# A Nanobody Against a HEAT Repeat Protein

How does a binder grip a surface where charged side chains lie beside oily ones and loops leave their backbone exposed? Every polar group it buries gives up water and needs a new partner, while each hydrophobic patch needs a matching shape. This site on a bacterial HEAT repeat domain-containing protein poses both problems.

Target sequence: MRRAVTEGLRIWTSRDYFKQHPEIAVQLLSKLNDDESEYVRKSVGNALKDISKKHEKLVINELEQWDLSKKTINQVYKYAMKYIQKKGGHAL

Starting nanobody: AVQLQASGGGFVQPGGSLRLSCAASGFTFSIFIMGWFRQAPGKEREFVSAIIYGGVRTYYADSVKGRFTISRDNSKNTVYLQMNSLRAEDTATYYCARLINDEDSDSKNPFEVDVWGQGTQVTVSS

None of these binders has been made or tested, so structures and outcomes alike are predictions. Numbering runs sequentially along each chain rather than by an antibody scheme. Every replacement is in the binder, and each round is compared with the best design so far, called the reference.

## Contacts across the binding loops

Q: In round 1, phenylalanine 32 goes to glycine and asparagine 101 to alanine. Phe32 rests against target Gln85, Gly88 and Gly89, while Asn101 hydrogen-bonds to target Asn74 and touches Tyr77 and Lys78. Does the interaction weaken?

A: Yes, it is predicted to weaken. No reliable pose emerges, but removing a ring and an amide plausibly costs both packing and hydrogen bonding.

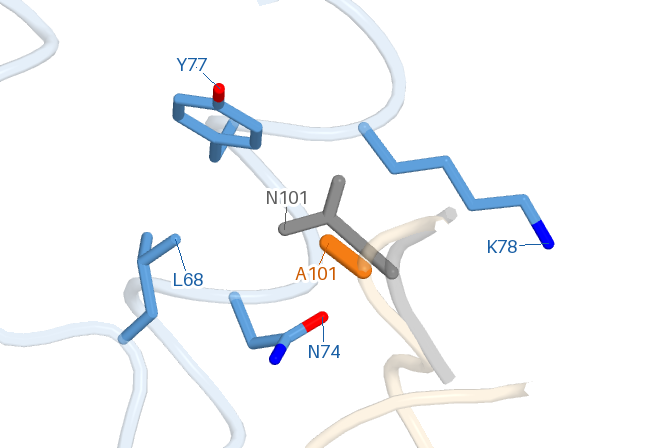
Asparagine 101 to alanine near target Asn74, Tyr77 and Lys78, with the old side chain gray, the new one orange and the target blue. Dashes in these pictures mark polar contacts in a single prediction; some don't hold up in repeat predictions, and the text doesn't count them.

Q: Round 2 takes phenylalanine 32 to serine, isoleucine 52 to valine and aspartate 102 to leucine. Phe32 covers the target helix around Gly88, Ile52 meets target Glu64, and Asp102 grazes target Asn74. Does this undermine what the reference does well?

A: Yes, predicted binding suffers badly, and the placement is uncertain. Both variants lacking Phe32 fare worse, which suggests the ring matters, though neither isolates it.

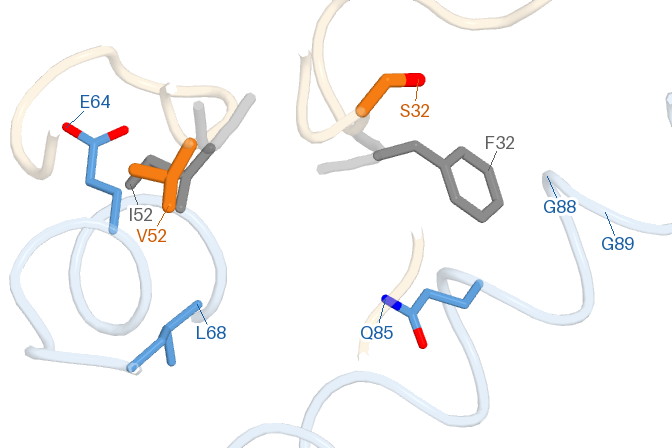
Phenylalanine 32 to serine and isoleucine 52 to valine, with target Glu64, Gln85, Gly88 and Gly89.

Q: Suppose we could order round 3's variant, glycine 54 to serine with phenylalanine 111 to arginine. Gly54 brushes target Glu64, and Phe111 lies against target Leu68. Should it bind better or worse?

A: Worse; predicted binding drops steeply. There is no trustworthy structure, but a charged group seems a poor partner for leucine.

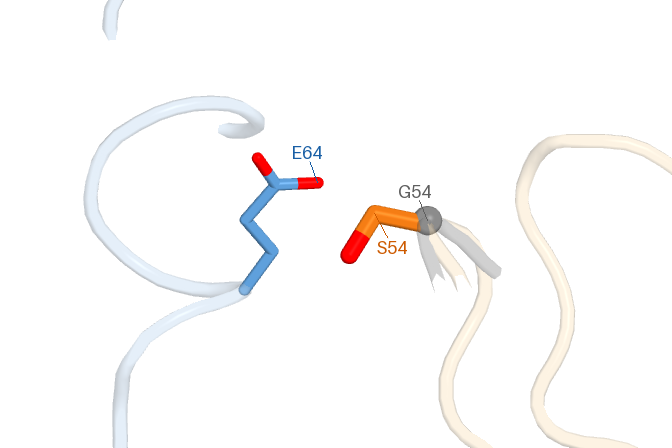
Glycine 54 to serine beside target Glu64, overlaid on the earlier pose.

Q: Round 4 changes threonine 28 to glycine and glycine 54 to arginine. Thr28 touches target Gly88 and bonds to it backbone to backbone, while Gly54 hardly reaches target Glu64. Is the interaction weakened?

A: No, the computed interaction is essentially unaffected, and the reference stays. Gly28 keeps the backbone bond, which needs no side chain. Arg54 forms a salt bridge with target Glu64 and a hydrogen bond to Asn61, perhaps only repaying the cost of shedding water.

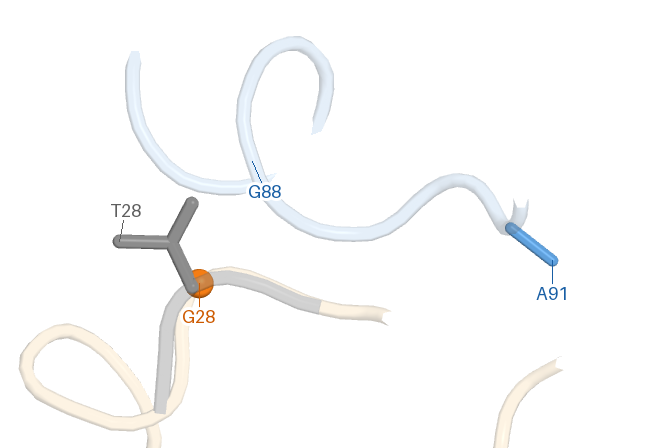
Threonine 28 to glycine near target Gly88 and Ala91.

Q: Round 5 takes isoleucine 52 to leucine and serine 105 to aspartate. Ile52 leans on target Glu64, and Ser105 on target Lys71. Is the reference undermined?

A: Yes, binding is predicted to be weaker, with no dependable pose to explain why. Leucine's different branching may fit poorly, but the aspartate could also be responsible.

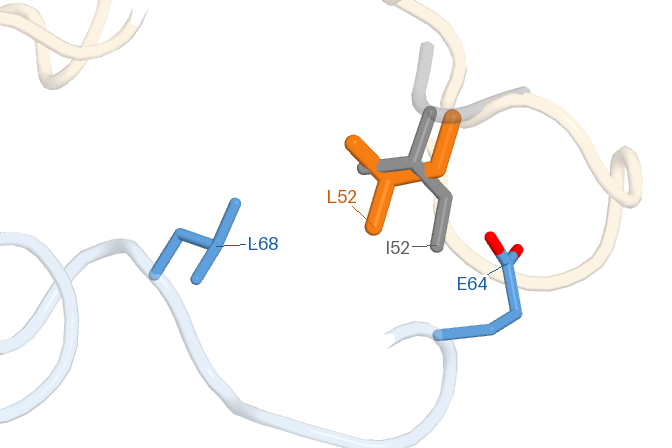
Isoleucine 52 to leucine near target Glu64 and Leu68.

## CDR2 and CDR3 against the helices

Q: Round 6 offers tyrosine 53 to glycine and aspartate 106 to serine. Tyr53 lies across target Ile60 and Glu64, while Asp106 has no lasting contact. Would this bind better or worse?

A: Better; predicted binding improves, and this becomes the reference. Gly53 only skims target Glu64, but the backbone of binder Gly54 now hydrogen-bonds to that glutamate. Binder Ile31 and Ile33 gain packing on target Gln85 and Leu68 respectively, while binder Asn101 leaves target Asn74 and Tyr77. Removing the ring may let CDR2 settle closer, although losing the aspartate may contribute.

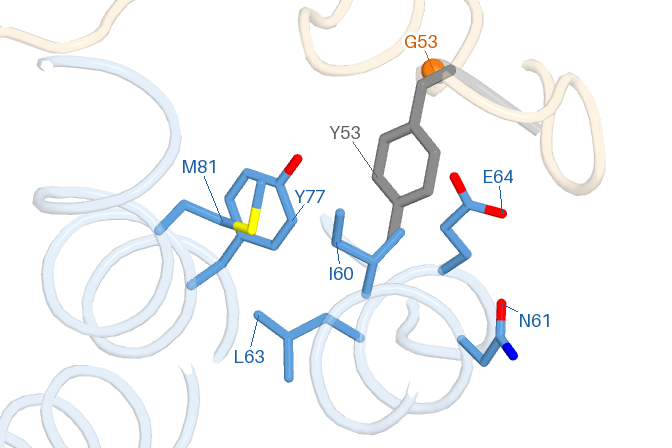
Tyrosine 53 to glycine among target Ile60, Glu64, Tyr77 and Met81.

Q: Round 7 changes asparagine 101 to serine and lysine 108 to aspartate. Asn101 now sits against target Gln85, and Lys108 grazes target Lys71. Does the pair loosen the interaction?

A: No, the modelled interaction tightens, and both replacements carry forward. Ser101 hydrogen-bonds to target Asn74 and touches Tyr77. The backbones of binder Asp102 and Glu103 also bond to that asparagine, and binder Ile52 reaches the tyrosine. This reseating may outweigh some lost packing on target Leu68.

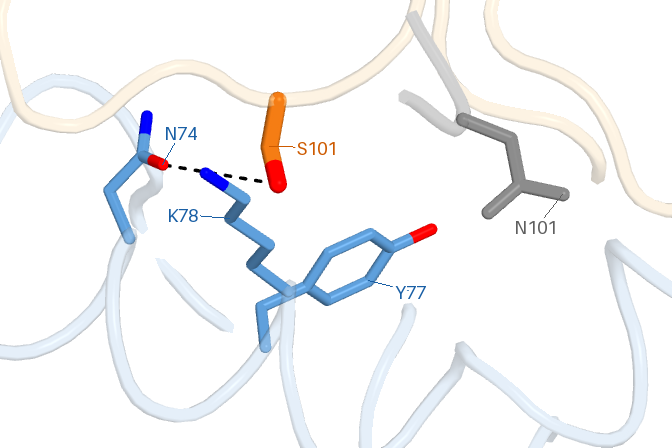
Asparagine 101 to serine near target Asn74, Tyr77 and Lys78, with the old binder laid onto the new pose.

## The target's loops

Q: Round 8 takes valine 56 to asparagine and tyrosine 59 to tryptophan. Val56 contacts target Glu64, and Tyr59 hydrogen-bonds to the backbone of target Leu68. Does this undercut the reference?

A: Yes, severely, according to the prediction. Trp59 touches target Leu68 without the hydrogen bond, and Asn56 scarcely meets Glu64 on the target. Binder Ile52 also loses target Tyr77. Extra ring area probably cannot make up for the lost bond and packing.

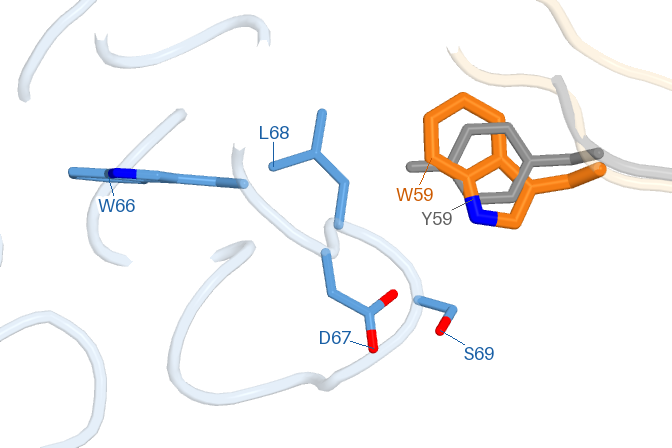
Tyrosine 59 to tryptophan beside target Trp66, Asp67, Leu68 and Ser69.

Q: Round 9 changes arginine 98 to leucine and serine 107 to leucine. Arg98 rests on target Gly89 and bonds to its backbone, while Ser107 brushes target Ser69. If ordered, would it bind better or worse?

A: Much worse; expected binding falls. Leu98 meets target His90 and Leu107 meets target Gln75, but the arginine's bond disappears, as does binder Phe27's packing on target Gly89. Helix ends expose carbonyl oxygens, so losing a hydrogen-bond donor here is a likely cost.

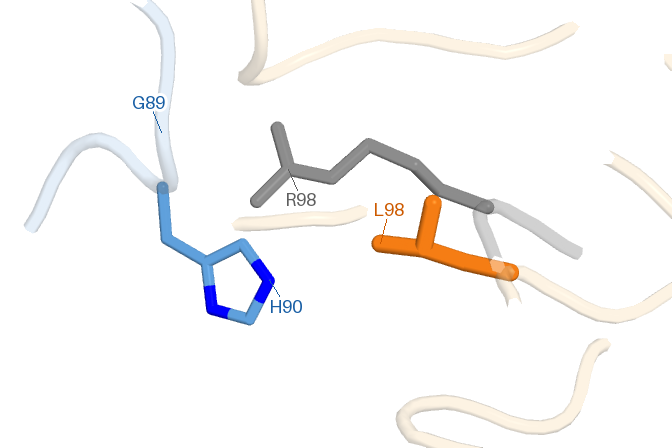
Arginine 98 to leucine near target Gly89 and His90.

Q: Round 10 takes phenylalanine 27 to glutamine and glycine 54 to leucine. Phe27 covers target Gly89, and Gly54's backbone bonds to target Glu64. Does the interaction weaken?

A: Yes, the predicted weakening is large, and no pose is convincing. Glutamine may cover the target's glycine less well than a flat ring, or leucine may distort CDR2.

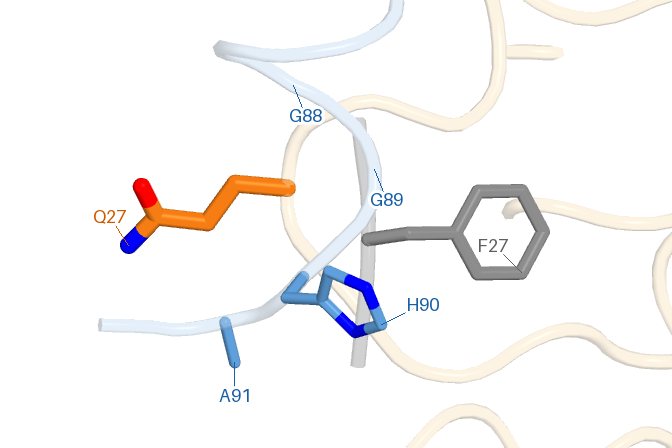
Phenylalanine 27 to glutamine near target Gly88, Gly89 and His90, overlaid on the earlier pose.

## Side chains along the helical face

Q: Round 11 changes isoleucine 31 to leucine and aspartate 104 to serine. Ile31 touches target Ile84 and Gly88, and its backbone bonds to Gln85. Asp104 skims target Lys71. Does this undermine the reference?

A: No, it keeps pace in the prediction, but is not adopted. Leu31 loses target Gly88 yet retains the Ile84 packing and Gln85 bond, so a similar hydrophobic side chain apparently serves.

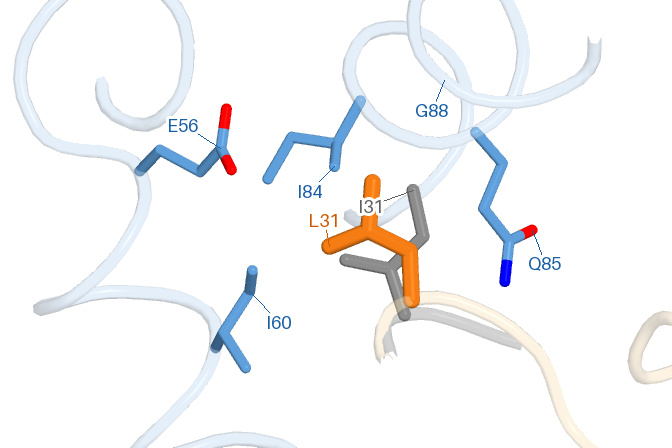
Isoleucine 31 to leucine near target Ile84, Gln85 and Gly88.

Q: Round 12 offers glycine 53 to serine and serine 107 to glycine. The old residues only graze target Glu64 and Ser69, respectively. Is binding better or worse?

A: Neither; computed binding is about the same, and the reference stands. Ser53 brushes target Ile60 and Glu64, Gly107 makes no stable contact, and binder Ile31 loses its bond to target Gln85. Both replaced positions probably contribute little directly.

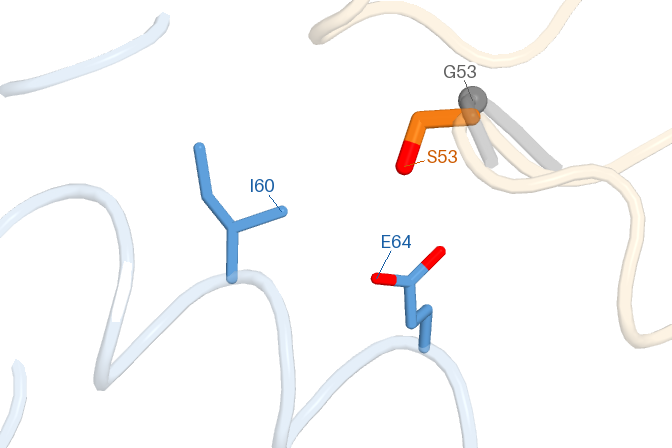
Glycine 53 to serine beside target Ile60 and Glu64.

Q: Round 13 takes serine 101 to asparagine, aspartate 102 to alanine and aspartate 108 to lysine. Ser101 and the backbone of Asp102 bond to target Asn74, Ser101 also touches target Tyr77, and Asp108 has no steady partner. Is the interaction weakened?

A: No, it is predicted to tighten, giving a new reference. Asn101 contacts target Asn74, Tyr77 and Lys78, hydrogen-bonding to Asn74 and, through its backbone, to Lys78. Ala102 makes only glancing contact. Because round 7's replacements are undone, this design differs from round 6's only by Ala102, which isolates its benefit over that design. Perhaps alanine avoids the cost of holding a charge at the interface's edge.

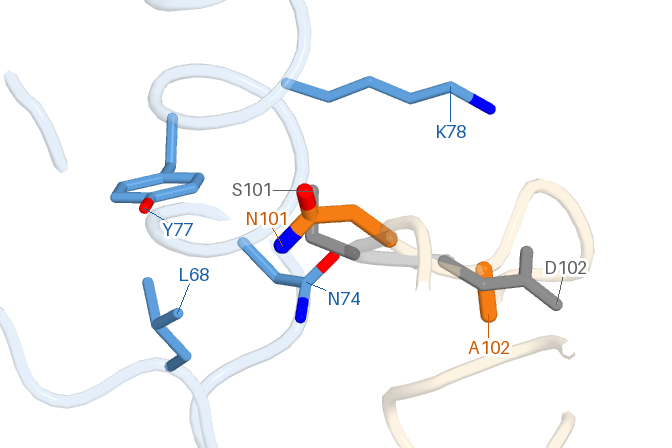
Serine 101 to asparagine and aspartate 102 to alanine near target Asn74, Tyr77 and Lys78.

Q: Round 14 changes isoleucine 31 to glutamate, isoleucine 33 to phenylalanine and proline 110 to glutamine. Ile31 meets target Ile84, Ile33 meets target Tyr77, and Pro110's backbone bonds to target Asn74. Do these erode the reference's strengths?

A: Yes, modelled binding is far poorer, with no reliable placement. Charge against a hydrophobic patch, crowding at the tyrosine and a floppier CDR3 are all possible causes.

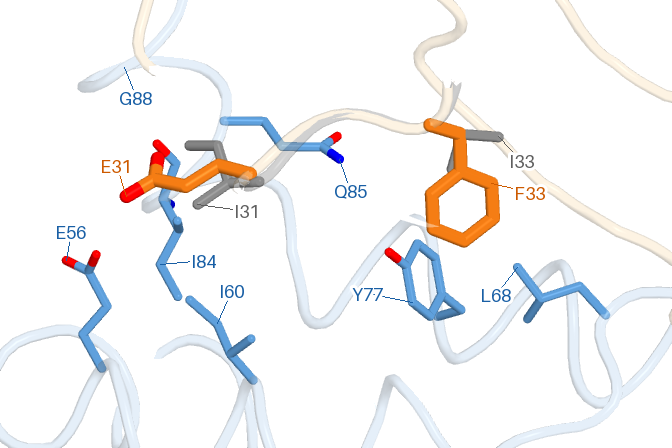
Isoleucine 31 to glutamate and isoleucine 33 to phenylalanine near target Tyr77 and Ile84, overlaid on the earlier pose.

Q: Consider ordering round 15's variant, glycine 54 to serine with alanine 102 to aspartate. Gly54's backbone bonds to target Glu64, and Ala102 skims target Asn74 and Lys78. Better or worse?

A: Worse; predicted binding drops sharply. Ser54 touches and hydrogen-bonds to target Glu64, while Asp102 only grazes target Lys78. Binder Ile52 loses target Tyr77, and binder Ser105 loses its bond to target Lys71. The returning aspartate probably hurts, and serine may also shift CDR2.

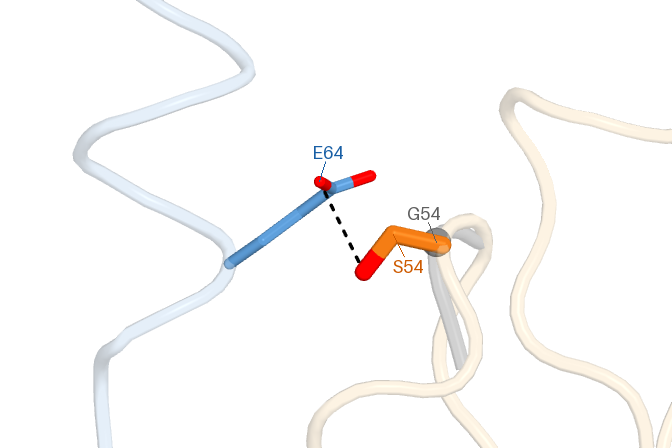
Glycine 54 to serine beside target Glu64.

## CDR1 and the target's tail

Q: Round 16 takes threonine 28 to histidine and arginine 98 to histidine. The old residues touch and hydrogen-bond to the backbone of target Gly88 and Gly89, respectively. Does the interaction weaken?

A: Yes, it is predicted to weaken greatly. His28 preserves the threonine's contacts, but His98 has no steady partner, and binder Gly26 loses its bond to target Ala91. Together with round 9, this points to the missing arginine without isolating it.

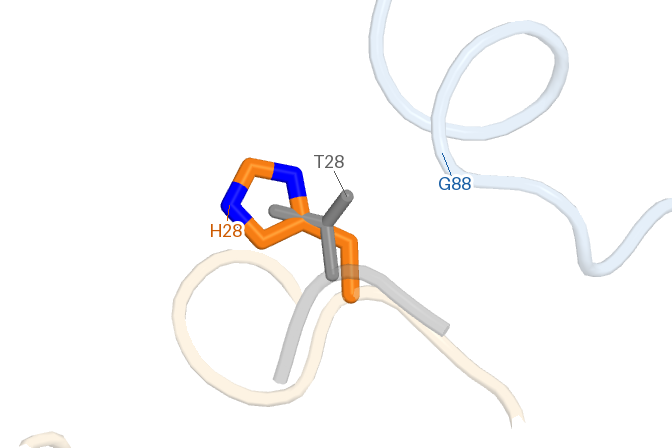
Threonine 28 to histidine beside target Gly88.

Q: Round 17 changes glycine 26 to asparagine and serine 107 to glutamate. Gly26 bonds backbone to backbone with target Ala91, and Ser107 brushes target Lys71. Is the reference undermined?

A: No, predicted binding keeps pace, and the reference is retained. Asn26 trades the bond for packing on target Leu92, while Glu107 grazes target Ser69. These peripheral contacts seem exchangeable.

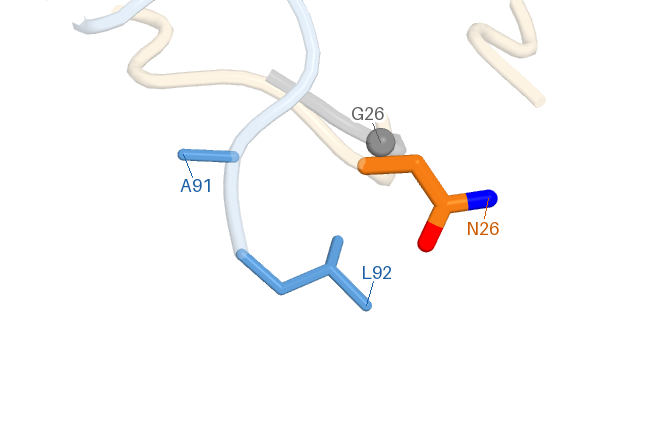
Glycine 26 to asparagine near target Ala91 and Leu92.

## The whole interface

The best design overall comes from round 13: AVQLQASGGGFVQPGGSLRLSCAASGFTFSIFIMGWFRQAPGKEREFVSAIIGGGVRTYYADSVKGRFTISRDNSKNTVYLQMNSLRAEDTATYYCARLINAEDSSSKNPFEVDVWGQGTQVTVSS

It differs from the start by tyrosine 53 to glycine, aspartate 102 to alanine and aspartate 106 to serine. Its predicted binding is far better, and its interface is modelled with confidence.

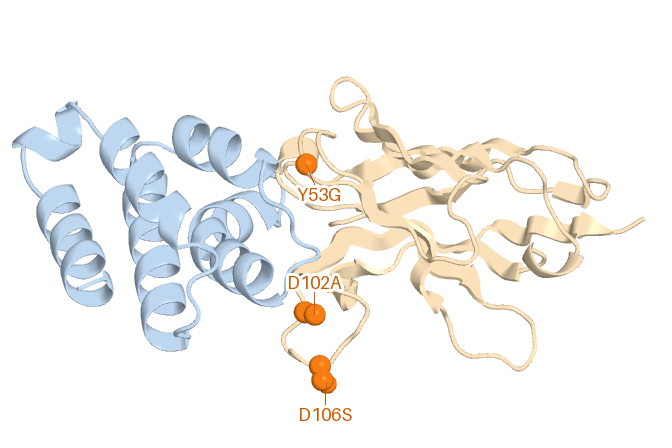
The final complex, with the target pale blue, the binder pale orange and side chains that differ from the start as orange spheres.

What does this target want? Most replacements come in groups, so the roles are inferred. Around target Gly89, the predictions favor flat rings at binder positions 27 and 32 and a long hydrogen-bond donor, Arg98. They favor aliphatic side chains at binder positions 31, 33 and 52 against target Ile84 and Tyr77. Binder Arg57 and Tyr59 supply hydrogen bonds to the target's backbone from Gln65 to Leu68, with binder Phe111 covering that leucine. Target Asn74 suits a small polar partner at binder position 101, either asparagine or serine.

The predictions also favor a small residue at binder position 53, glycine beside it at 54, and alanine over aspartate at 102. They argue against putting charge on the hydrophobic contacts, or giving up the side-chain hydrogen bonds of binder Tyr59 and Arg98 for more oily surface.